The target is the thiol reductase thioredoxin from Salipaludibacillus.

Target sequence: MKKIDSREQLLNKLNTEPQIWVYFYAPMCGTCEIARSFIKMVEQVRENEFVHEVDLNFLKNEAFQWEVQSVPCLIYFERGEPQKKLYAFESVSTVFEFTSDQNSAKKGD

Starting nanobody, numbered sequentially along the chain: QVQLQESGGGLVQAGGSLRLSCAASGFTFTDYLMGWYRQAPGKEREFVAWINGKGIALYADSVKGRFTISRDNAKNTVYLQMNSLKPEDTAVYYCARKDARRPLSPTYWGQGTQVTVSS

This is the structural model for those sequences.
């Protein structure tokens, strides 16, 4: 995962990137480390480091505005707006499917 | 002209084994994730396994330790070795292809092959 070190860095990426995946964590969070390991495994299989990670403590107002209820939380943003959220990091397959296009309607014909 | 053709399905007793194959054509095989999904009657299609061009694999928890995904890049073929089969493994199994580097790209899948596990 690519680390975001400030509120301003995140807001700049949300303003400039049409599609972005953001993982929210806090220090001293055991479940956040499990979720982190699942995301890293998905990035390894995809051969793409496409998730940005950020400490939610940088973003208290934005956390309220985006209705981030707890950490760990993975959010998909389009044009700076939250589209979907994941809180239950049950398995690597849960994270893989969450980061996939759910409208994959193309069949082998 | 993406084509994915599954084979190797059939009827097997619980505890038995099957090997599924998927022949792929119409794309650069090593650039894509190859995988398997399954769908039981009345259920949603569920993830089974993915393997990237370098041989790194992911498995659903329900099959981990029993199923092994592999690929032969020279033959453009992906395999699913299914061991210790259970009646709950009964489903139509679909070969799948996904662009690894573009998470929101569409997934292509084949016509499916039936696997039936009798008790």
């Amino acid at each position: 995962m690519k680390k975001i070190d400030s509120r301003e860095q995140l807001l700049n990426k949300l303003n400039t990137e049409p599609q972005i995946w953001v993982y929210f964590y806090a220090p001293m969070c055991g479940t956040c480390e499990i979720a982190r390991s699942f995301i890293k495994m998905v990035e390894q299989v995809r051969e793409n480091e496409f998730v940005h990670e950020v400490d939610l403590n940088f973003l208290k107002n934005e956390a309220f505005q985006w209705e981030v209820q707890s950490v760990p939380c993975l959010i998909y943003f389009e044009r700076g707006e939250p589209q979907k959220k994941l809180y239950a990091f049950e398995s690597v397959s849960t994270v893989f499917e969450f980061t996939s296009d759910q409208n994959s309607a193309k069949k082998g014909d | 002209q993406v084509q994915l053709q599954e084979s190797g399905g059939g009827l097997v007793q619980a505890g038995g084994s099957l090997r599924l194959s998927c022949a792929a054509s119409g794309f650069t095989f090593t650039d894509y994730l190859m995988g398997w999904y399954r769908q039981a009657p009345g259920k949603e299609r569920e993830f089974v396994a993915w393997i990237n061009g370098k041989g790194i694999a992911l498995y659903a928890d329900s099959v981990k330790g029993r199923f092994t995904i592999s690929r032969d890049n020279a033959k453009n073929t992906v395999y699913l070795q299914m061991n210790s089969l259970k009646p709950e493994d009964t489903a139509v199994y679909y070969c799948a292809r996904k662009d690894a580097r573009r998470p929101l790209s569409p997934t292509y899948w084949g016509q499916g092959t039936q696997v039936t596990v009798s008790s």

All structures and binding outcomes here are computer predictions, not measurements.

Q: What happens if the nanobody takes two mutations, leucine 33 to valine and tyrosine 108 to aspartate?

A: The modelled interaction gets much weaker. In the starting binder, Leu33 in CDR1 rests against target Val45 and Phe96, while Tyr108 in CDR3 lies against target Lys106. Both mutations remove nonpolar surface, but the design has no reliable pose and neither can be blamed alone. The starting nanobody remains the parent sequence.

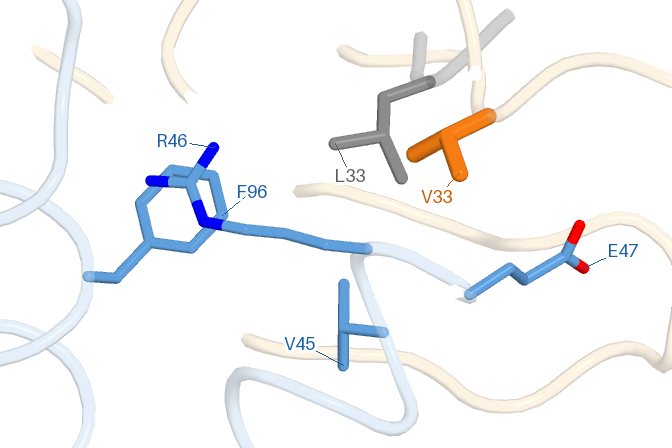
Leucine 33 to valine, with the old side chain in gray, the new one in orange and target Val45, Arg46, Glu47 and Phe96 in blue. These views use one predicted model apiece and draw its polar contacts as dashes; the discussion ignores those that don't recur across predictions.

Q: What about asparagine 52 to tyrosine with lysine 54 to phenylalanine, both in CDR2?

A: This pair is expected to reduce affinity sharply and is dropped. Binder Asn52 hydrogen bonds to the backbone of target Val45, and binder Lys54 touches target Glu47. Two aromatic rings may suit this polar edge poorly, though their placement is too uncertain to tell.

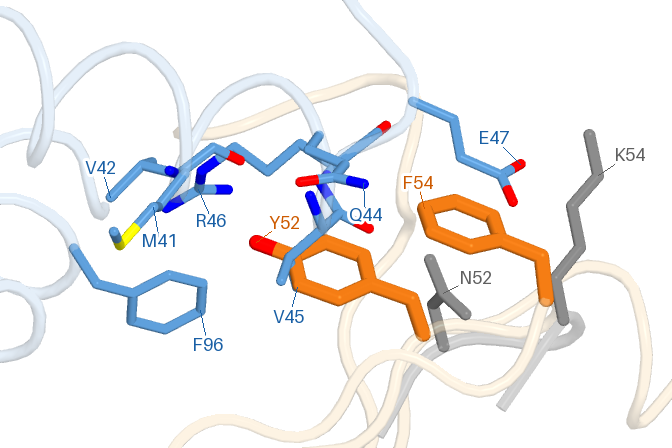
Asparagine 52 to tyrosine and lysine 54 to phenylalanine, overlaid on the parent pose near target Val45 and Glu47.

Q: How does lysine 54 to serine fare alongside threonine 107 to aspartate?

A: Predicted binding is far weaker, so the parent sequence stays. Serine gives up a positive charge near target Glu47, and aspartate adds a negative one in CDR3, where threonine only grazes target Ser104 and Lys106. No dependable pose emerges to show which matters.

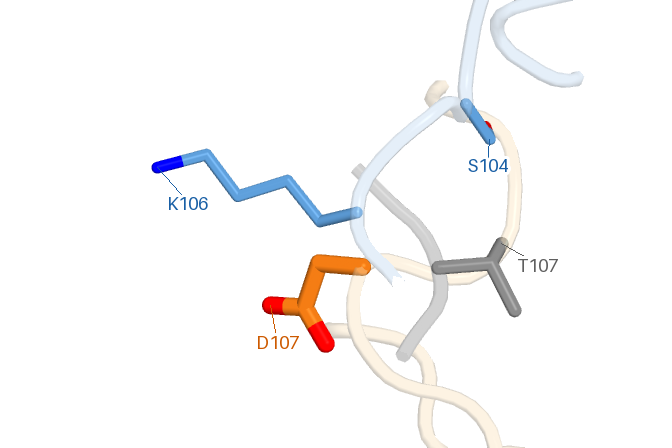
Threonine 107 to aspartate, overlaid on the parent pose beside target Ser104 and Lys106.

Q: What do arginine 101 to lysine and proline 106 to aspartate do in CDR3?

A: Together they are expected to enhance affinity, and this design becomes the parent sequence. Binder Lys101 keeps a backbone hydrogen bond to target Asn48 but loses arginine's bond to the backbone of target Glu47. Binder Asp106 has no stable partner, whereas proline touched target Lys106.

Elsewhere, binder Leu33 gains contact with target Arg46 as binder Ala100 stops packing there, and binder Asn52 and Ile56 settle against target Val45. That resettling may explain the gain, which cannot be assigned to either mutation alone.

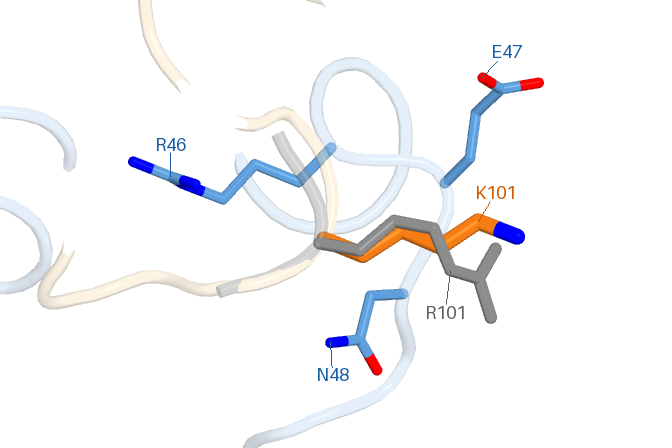
Arginine 101 to lysine, with target Arg46, Glu47 and Asn48.

Q: What is the effect of leucine 33 to aspartate?

A: Predicted affinity falls steeply, and the mutation is discarded. Leucine sits against target Val45, Arg46 and Phe96, while the aspartate design finds no convincing pose. Burying a charge beside valine and phenylalanine probably costs more than the nearby arginine can repay.

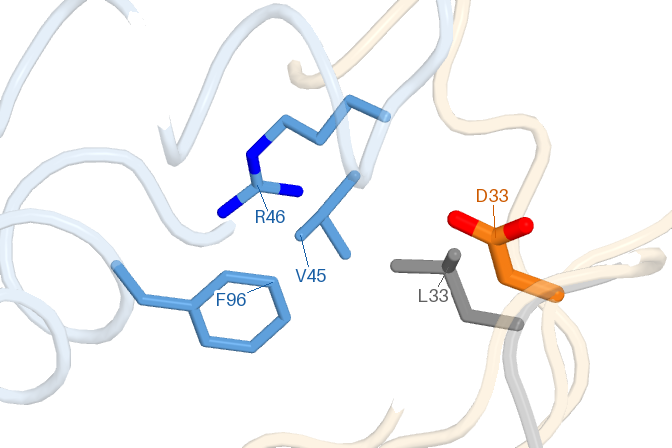
Leucine 33 to aspartate, with target Val45, Arg46 and Phe96.

Q: And leucine 33 to isoleucine?

A: The modelled interaction again gets much weaker. Isoleucine still touches target Val45, Arg46 and Phe96, but binder Asp99 and Ala100 lose their backbone hydrogen bonds to target Arg46, and binder Ile56 leaves target Val45. Branching closer to the backbone may disturb the neighbouring loops, suggesting that shape matters as well as hydrophobicity. Leucine stays.

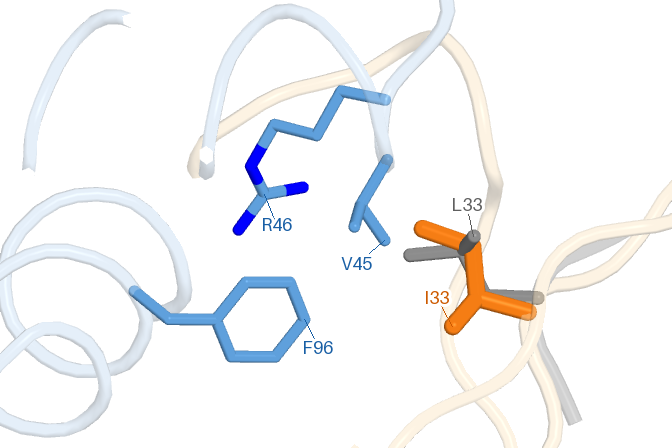
Leucine 33 to isoleucine, beside target Val45, Arg46 and Phe96.

Q: What comes of alanine 57 to valine with leucine 58 to lysine, in CDR2?

A: A large loss of affinity is predicted, and neither mutation is kept. Binder Ala57 has no lasting target contact, but Leu58 nestles among target Met41, Val45, Val92 and Phe96. A charge in that greasy patch is the likelier problem, although the pose is unresolved and the valine could contribute.

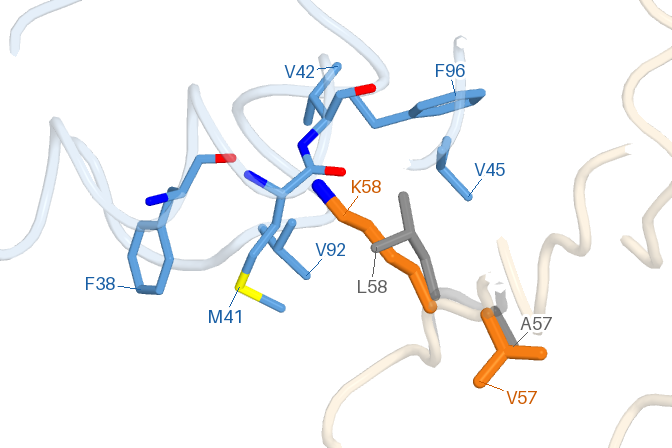
Alanine 57 to valine and leucine 58 to lysine, overlaid on the parent pose near target Met41, Val45, Val92 and Phe96.

Q: How about leucine 58 to tryptophan?

A: This is expected to reduce affinity greatly, leaving the parent sequence unchanged. Tryptophan is largely nonpolar, yet the design cannot be placed with confidence. Its rings may be too bulky for the space leucine fills against the target's helices.

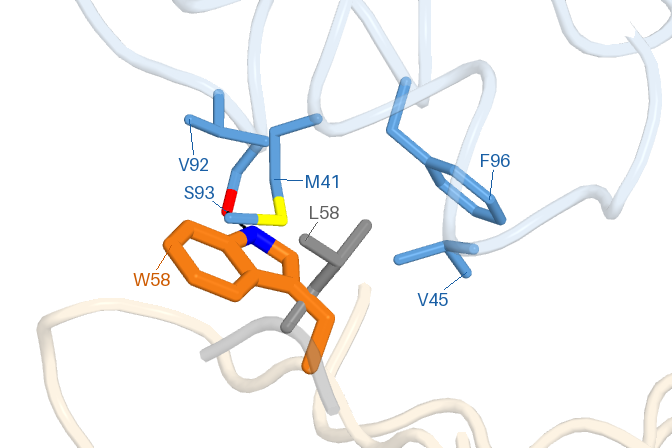
Leucine 58 to tryptophan, with target Met41, Val45, Val92 and Phe96.

Q: What if leucine 58 to arginine is combined with lysine 98 to aspartate?

A: The modelled interaction becomes far weaker, and the pair is set aside. Binder Lys98 in CDR3 sits near the similarly charged target Arg46, so aspartate could in principle ease repulsion. Arginine, however, puts a charge where leucine met nonpolar residues. With no trustworthy pose, the two effects remain entangled.

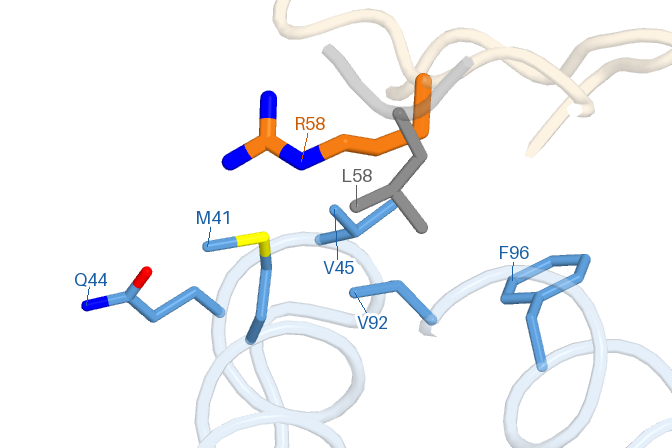
Leucine 58 to arginine, with target Met41, Val45, Val92 and Phe96.

Q: How does the binder respond to asparagine 52 to tryptophan?

A: Its predicted affinity drops sharply, so asparagine stays. That small amide both touches target Val45 and hydrogen bonds to its backbone. The tryptophan design has no credible pose, and a large ring plausibly cannot reproduce this close polar fit.

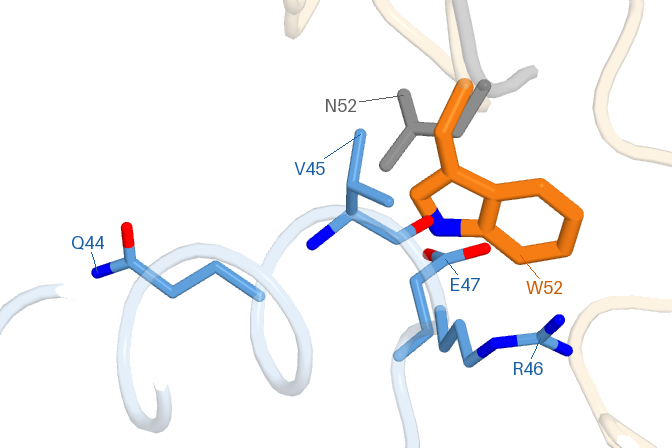
Asparagine 52 to tryptophan, overlaid on the parent pose by target Gln44, Val45, Arg46 and Glu47.

Q: What does tyrosine 59 to arginine do in CDR2?

A: Predicted affinity is essentially unchanged, and the parent sequence is retained. Either side chain only brushes target Val92, which may explain the tolerance. Binder Lys98 gains contact with target Phe96, while binder Ile56 loses contact with target Val45.

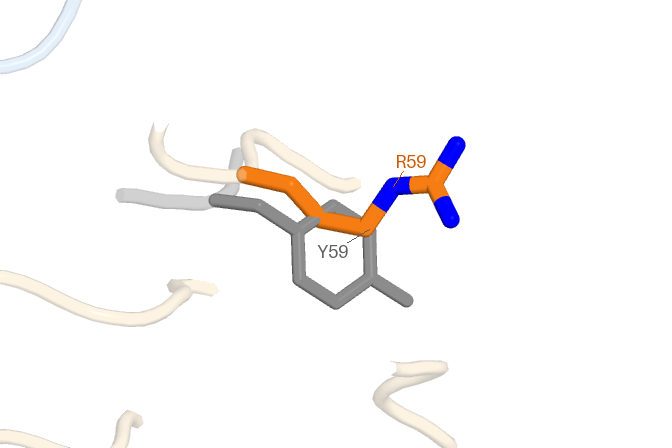
Tyrosine 59 to arginine, with no target residue close enough to draw.

Q: What follows from serine 105 to valine in CDR3?

A: The modelled interaction gets much weaker, and valine is not adopted. Serine has no consistent target contact and the new design has no reliable pose, so contacts do not explain the result.

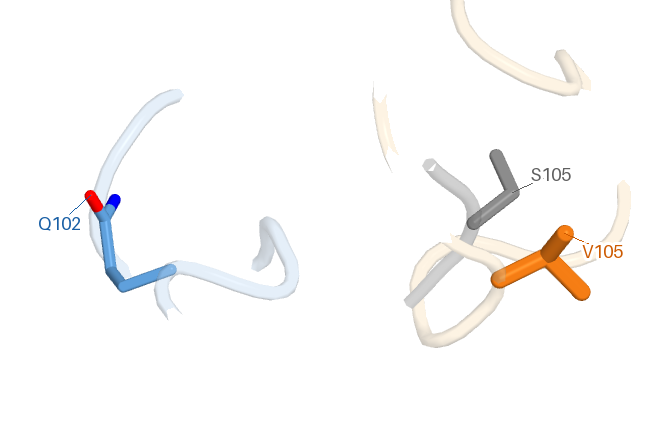
Serine 105 to valine, near target Gln102.

Q: And serine 105 to threonine?

A: This is also expected to reduce affinity, though less severely. Threonine keeps a hydroxyl and just grazes target Asp101. Both replacements branch near the backbone, so the loop may need a small, polar residue here to hold its shape. Serine remains.

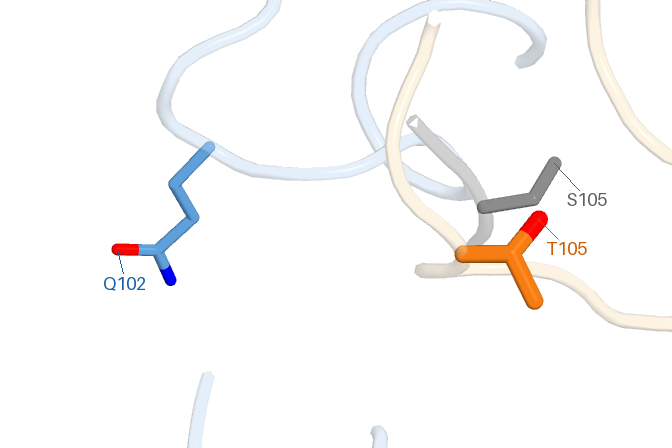
Serine 105 to threonine, near target Gln102.

Q: Where does arginine 102 to serine, also in CDR3, lead?

A: Predicted binding weakens, so arginine is kept. Its backbone hydrogen bond to target Arg46 gives way to a glancing contact. Binder Leu33 and Ile56 also part from target Arg46 and Val45 respectively, although binder Asn52 gains a hydrogen bond to target Glu47. The arginine side chain may help position the loop's backbone.

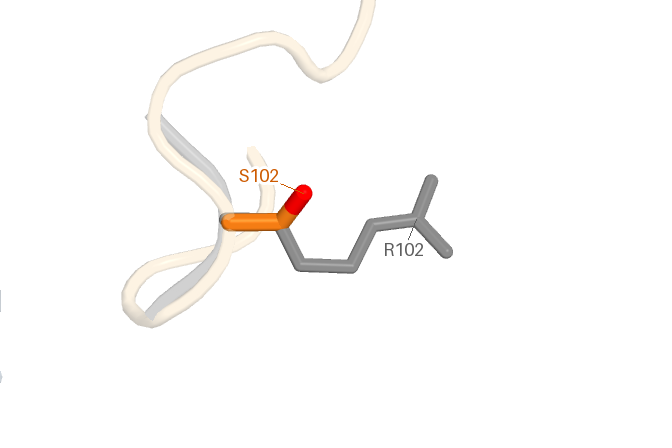
Arginine 102 to serine, with no target residue near enough to show.

Q: What happens with lysine 54 to arginine?

A: The modelled interaction holds about steady, and the parent sequence stays. Both residues lie against target Glu47 and form a salt bridge with it, suggesting that either long, positive side chain serves. Binder Ile56 loses contact with target Val45 at little apparent cost.

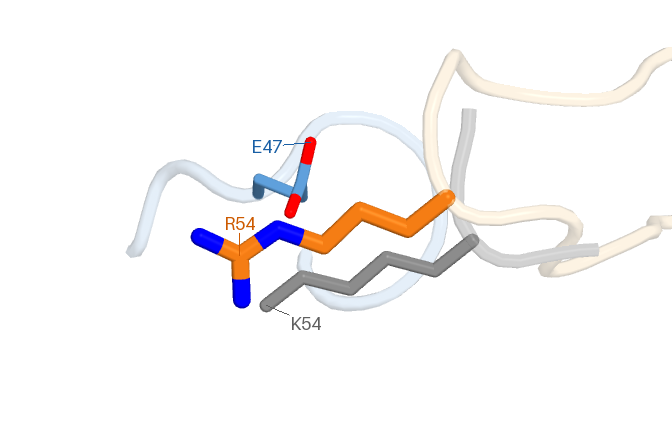
Lysine 54 to arginine, beside target Glu47.

Q: What about lysine 54 to glutamine plus proline 103 to alanine?

A: Expect a large reduction in affinity from this pair, which is not carried forward. Glutamine cannot form the salt bridge to target Glu47, and alanine lacks the rigid ring that CDR3 sets against target Phe50. Either loss could matter, and the new pose is too uncertain to separate them.

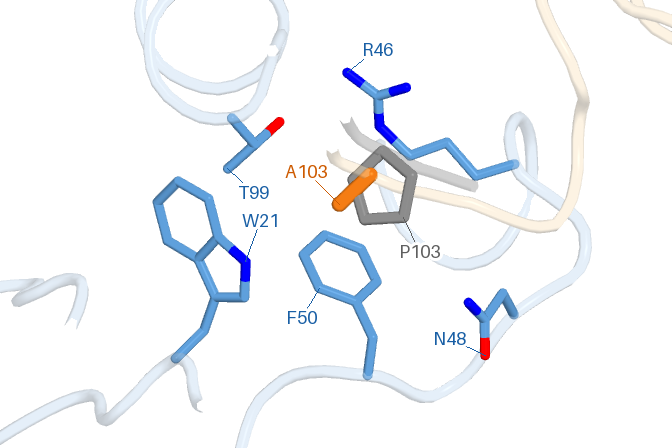
Proline 103 to alanine, with target Trp21, Arg46, Asn48 and Phe50.

Q: How does alanine 100 to valine fare in CDR3?

A: The modelled interaction gets stronger, making this the new parent sequence. Valine keeps alanine's backbone hydrogen bond to target Arg46 and adds packing against target Arg46 and Glu47. Binder Asn52 also gains a hydrogen bond to target Glu47, and binder Leu58 reaches target Val42. Even charged residues have nonpolar stems, which valine's extra methyl groups probably cover.

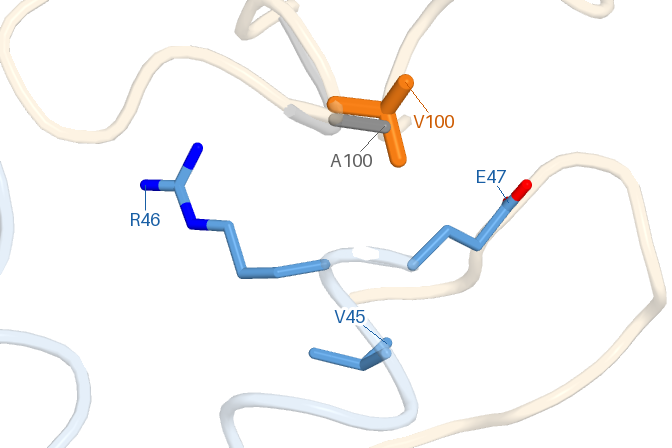
Alanine 100 to valine, with target Val45, Arg46 and Glu47.

Q: What is the result of leucine 58 to valine?

A: It is expected to reduce affinity, so leucine is retained. Valine still meets target Val45, Val92 and Phe96 but no longer reaches Met41 or Val42. Framework Tyr37 of the binder loses its hydrogen bond and packing with target Glu97, and binder Lys54 loses its salt bridge to target Glu47. The shorter side chain may shift how the whole nanobody sits.

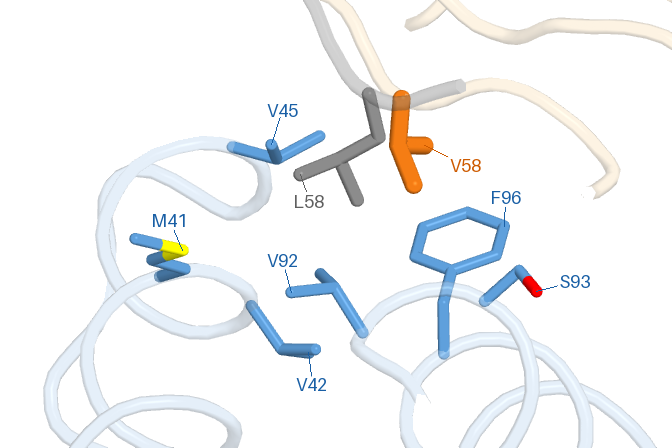
Leucine 58 to valine, with target Met41, Val42, Val45, Val92 and Phe96.

The best design overall carries alanine 100 to valine, arginine 101 to lysine and proline 106 to aspartate. Its modelled interaction is much stronger than the starting nanobody's, and its interface is predicted with moderate confidence.

Final sequence: QVQLQESGGGLVQAGGSLRLSCAASGFTFTDYLMGWYRQAPGKEREFVAWINGKGIALYADSVKGRFTISRDNAKNTVYLQMNSLKPEDTAVYYCARKDVKRPLSDTYWGQGTQVTVSS

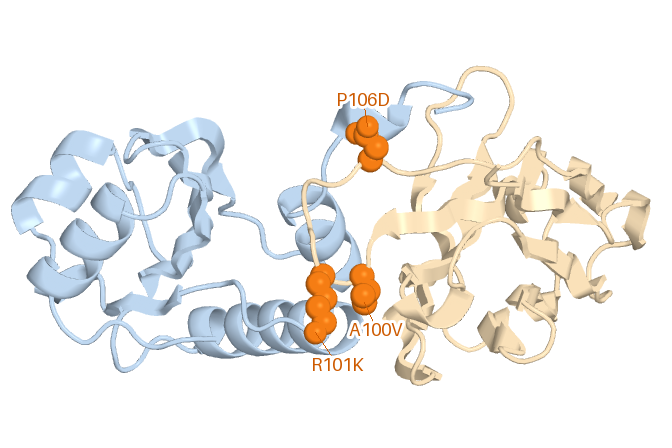
The final complex, with the target in pale blue, the binder in pale orange and side chains that differ from the start as orange spheres.

For this target, the predictions favor a closely fitted hydrophobic core over its Val45 and Phe96. Binder positions 33 and 58 do best with leucine, supported by Phe47 and Trp50, which were never varied. Around that core they favor polar partners: a small hydrogen bonding residue at binder position 52 for the backbone of target Val45, and lysine or arginine at 54 for target Glu47. Binder Tyr37 adds a hydrogen bond to target Glu97.

In CDR3, the predictions favor valine at 100, the Lys101 and Asp106 pair, and keeping Arg102 and Ser105. This loop makes backbone hydrogen bonds with target Arg46, Asn48 and Asp101, while binder Pro103 meets target Phe50 and binder Leu104 meets target Trp21 and Tyr76. The predictions argue against charged or reshaped side chains at binder positions 33 and 58, large rings at 52 and branching at 105, even when the swap looks conservative.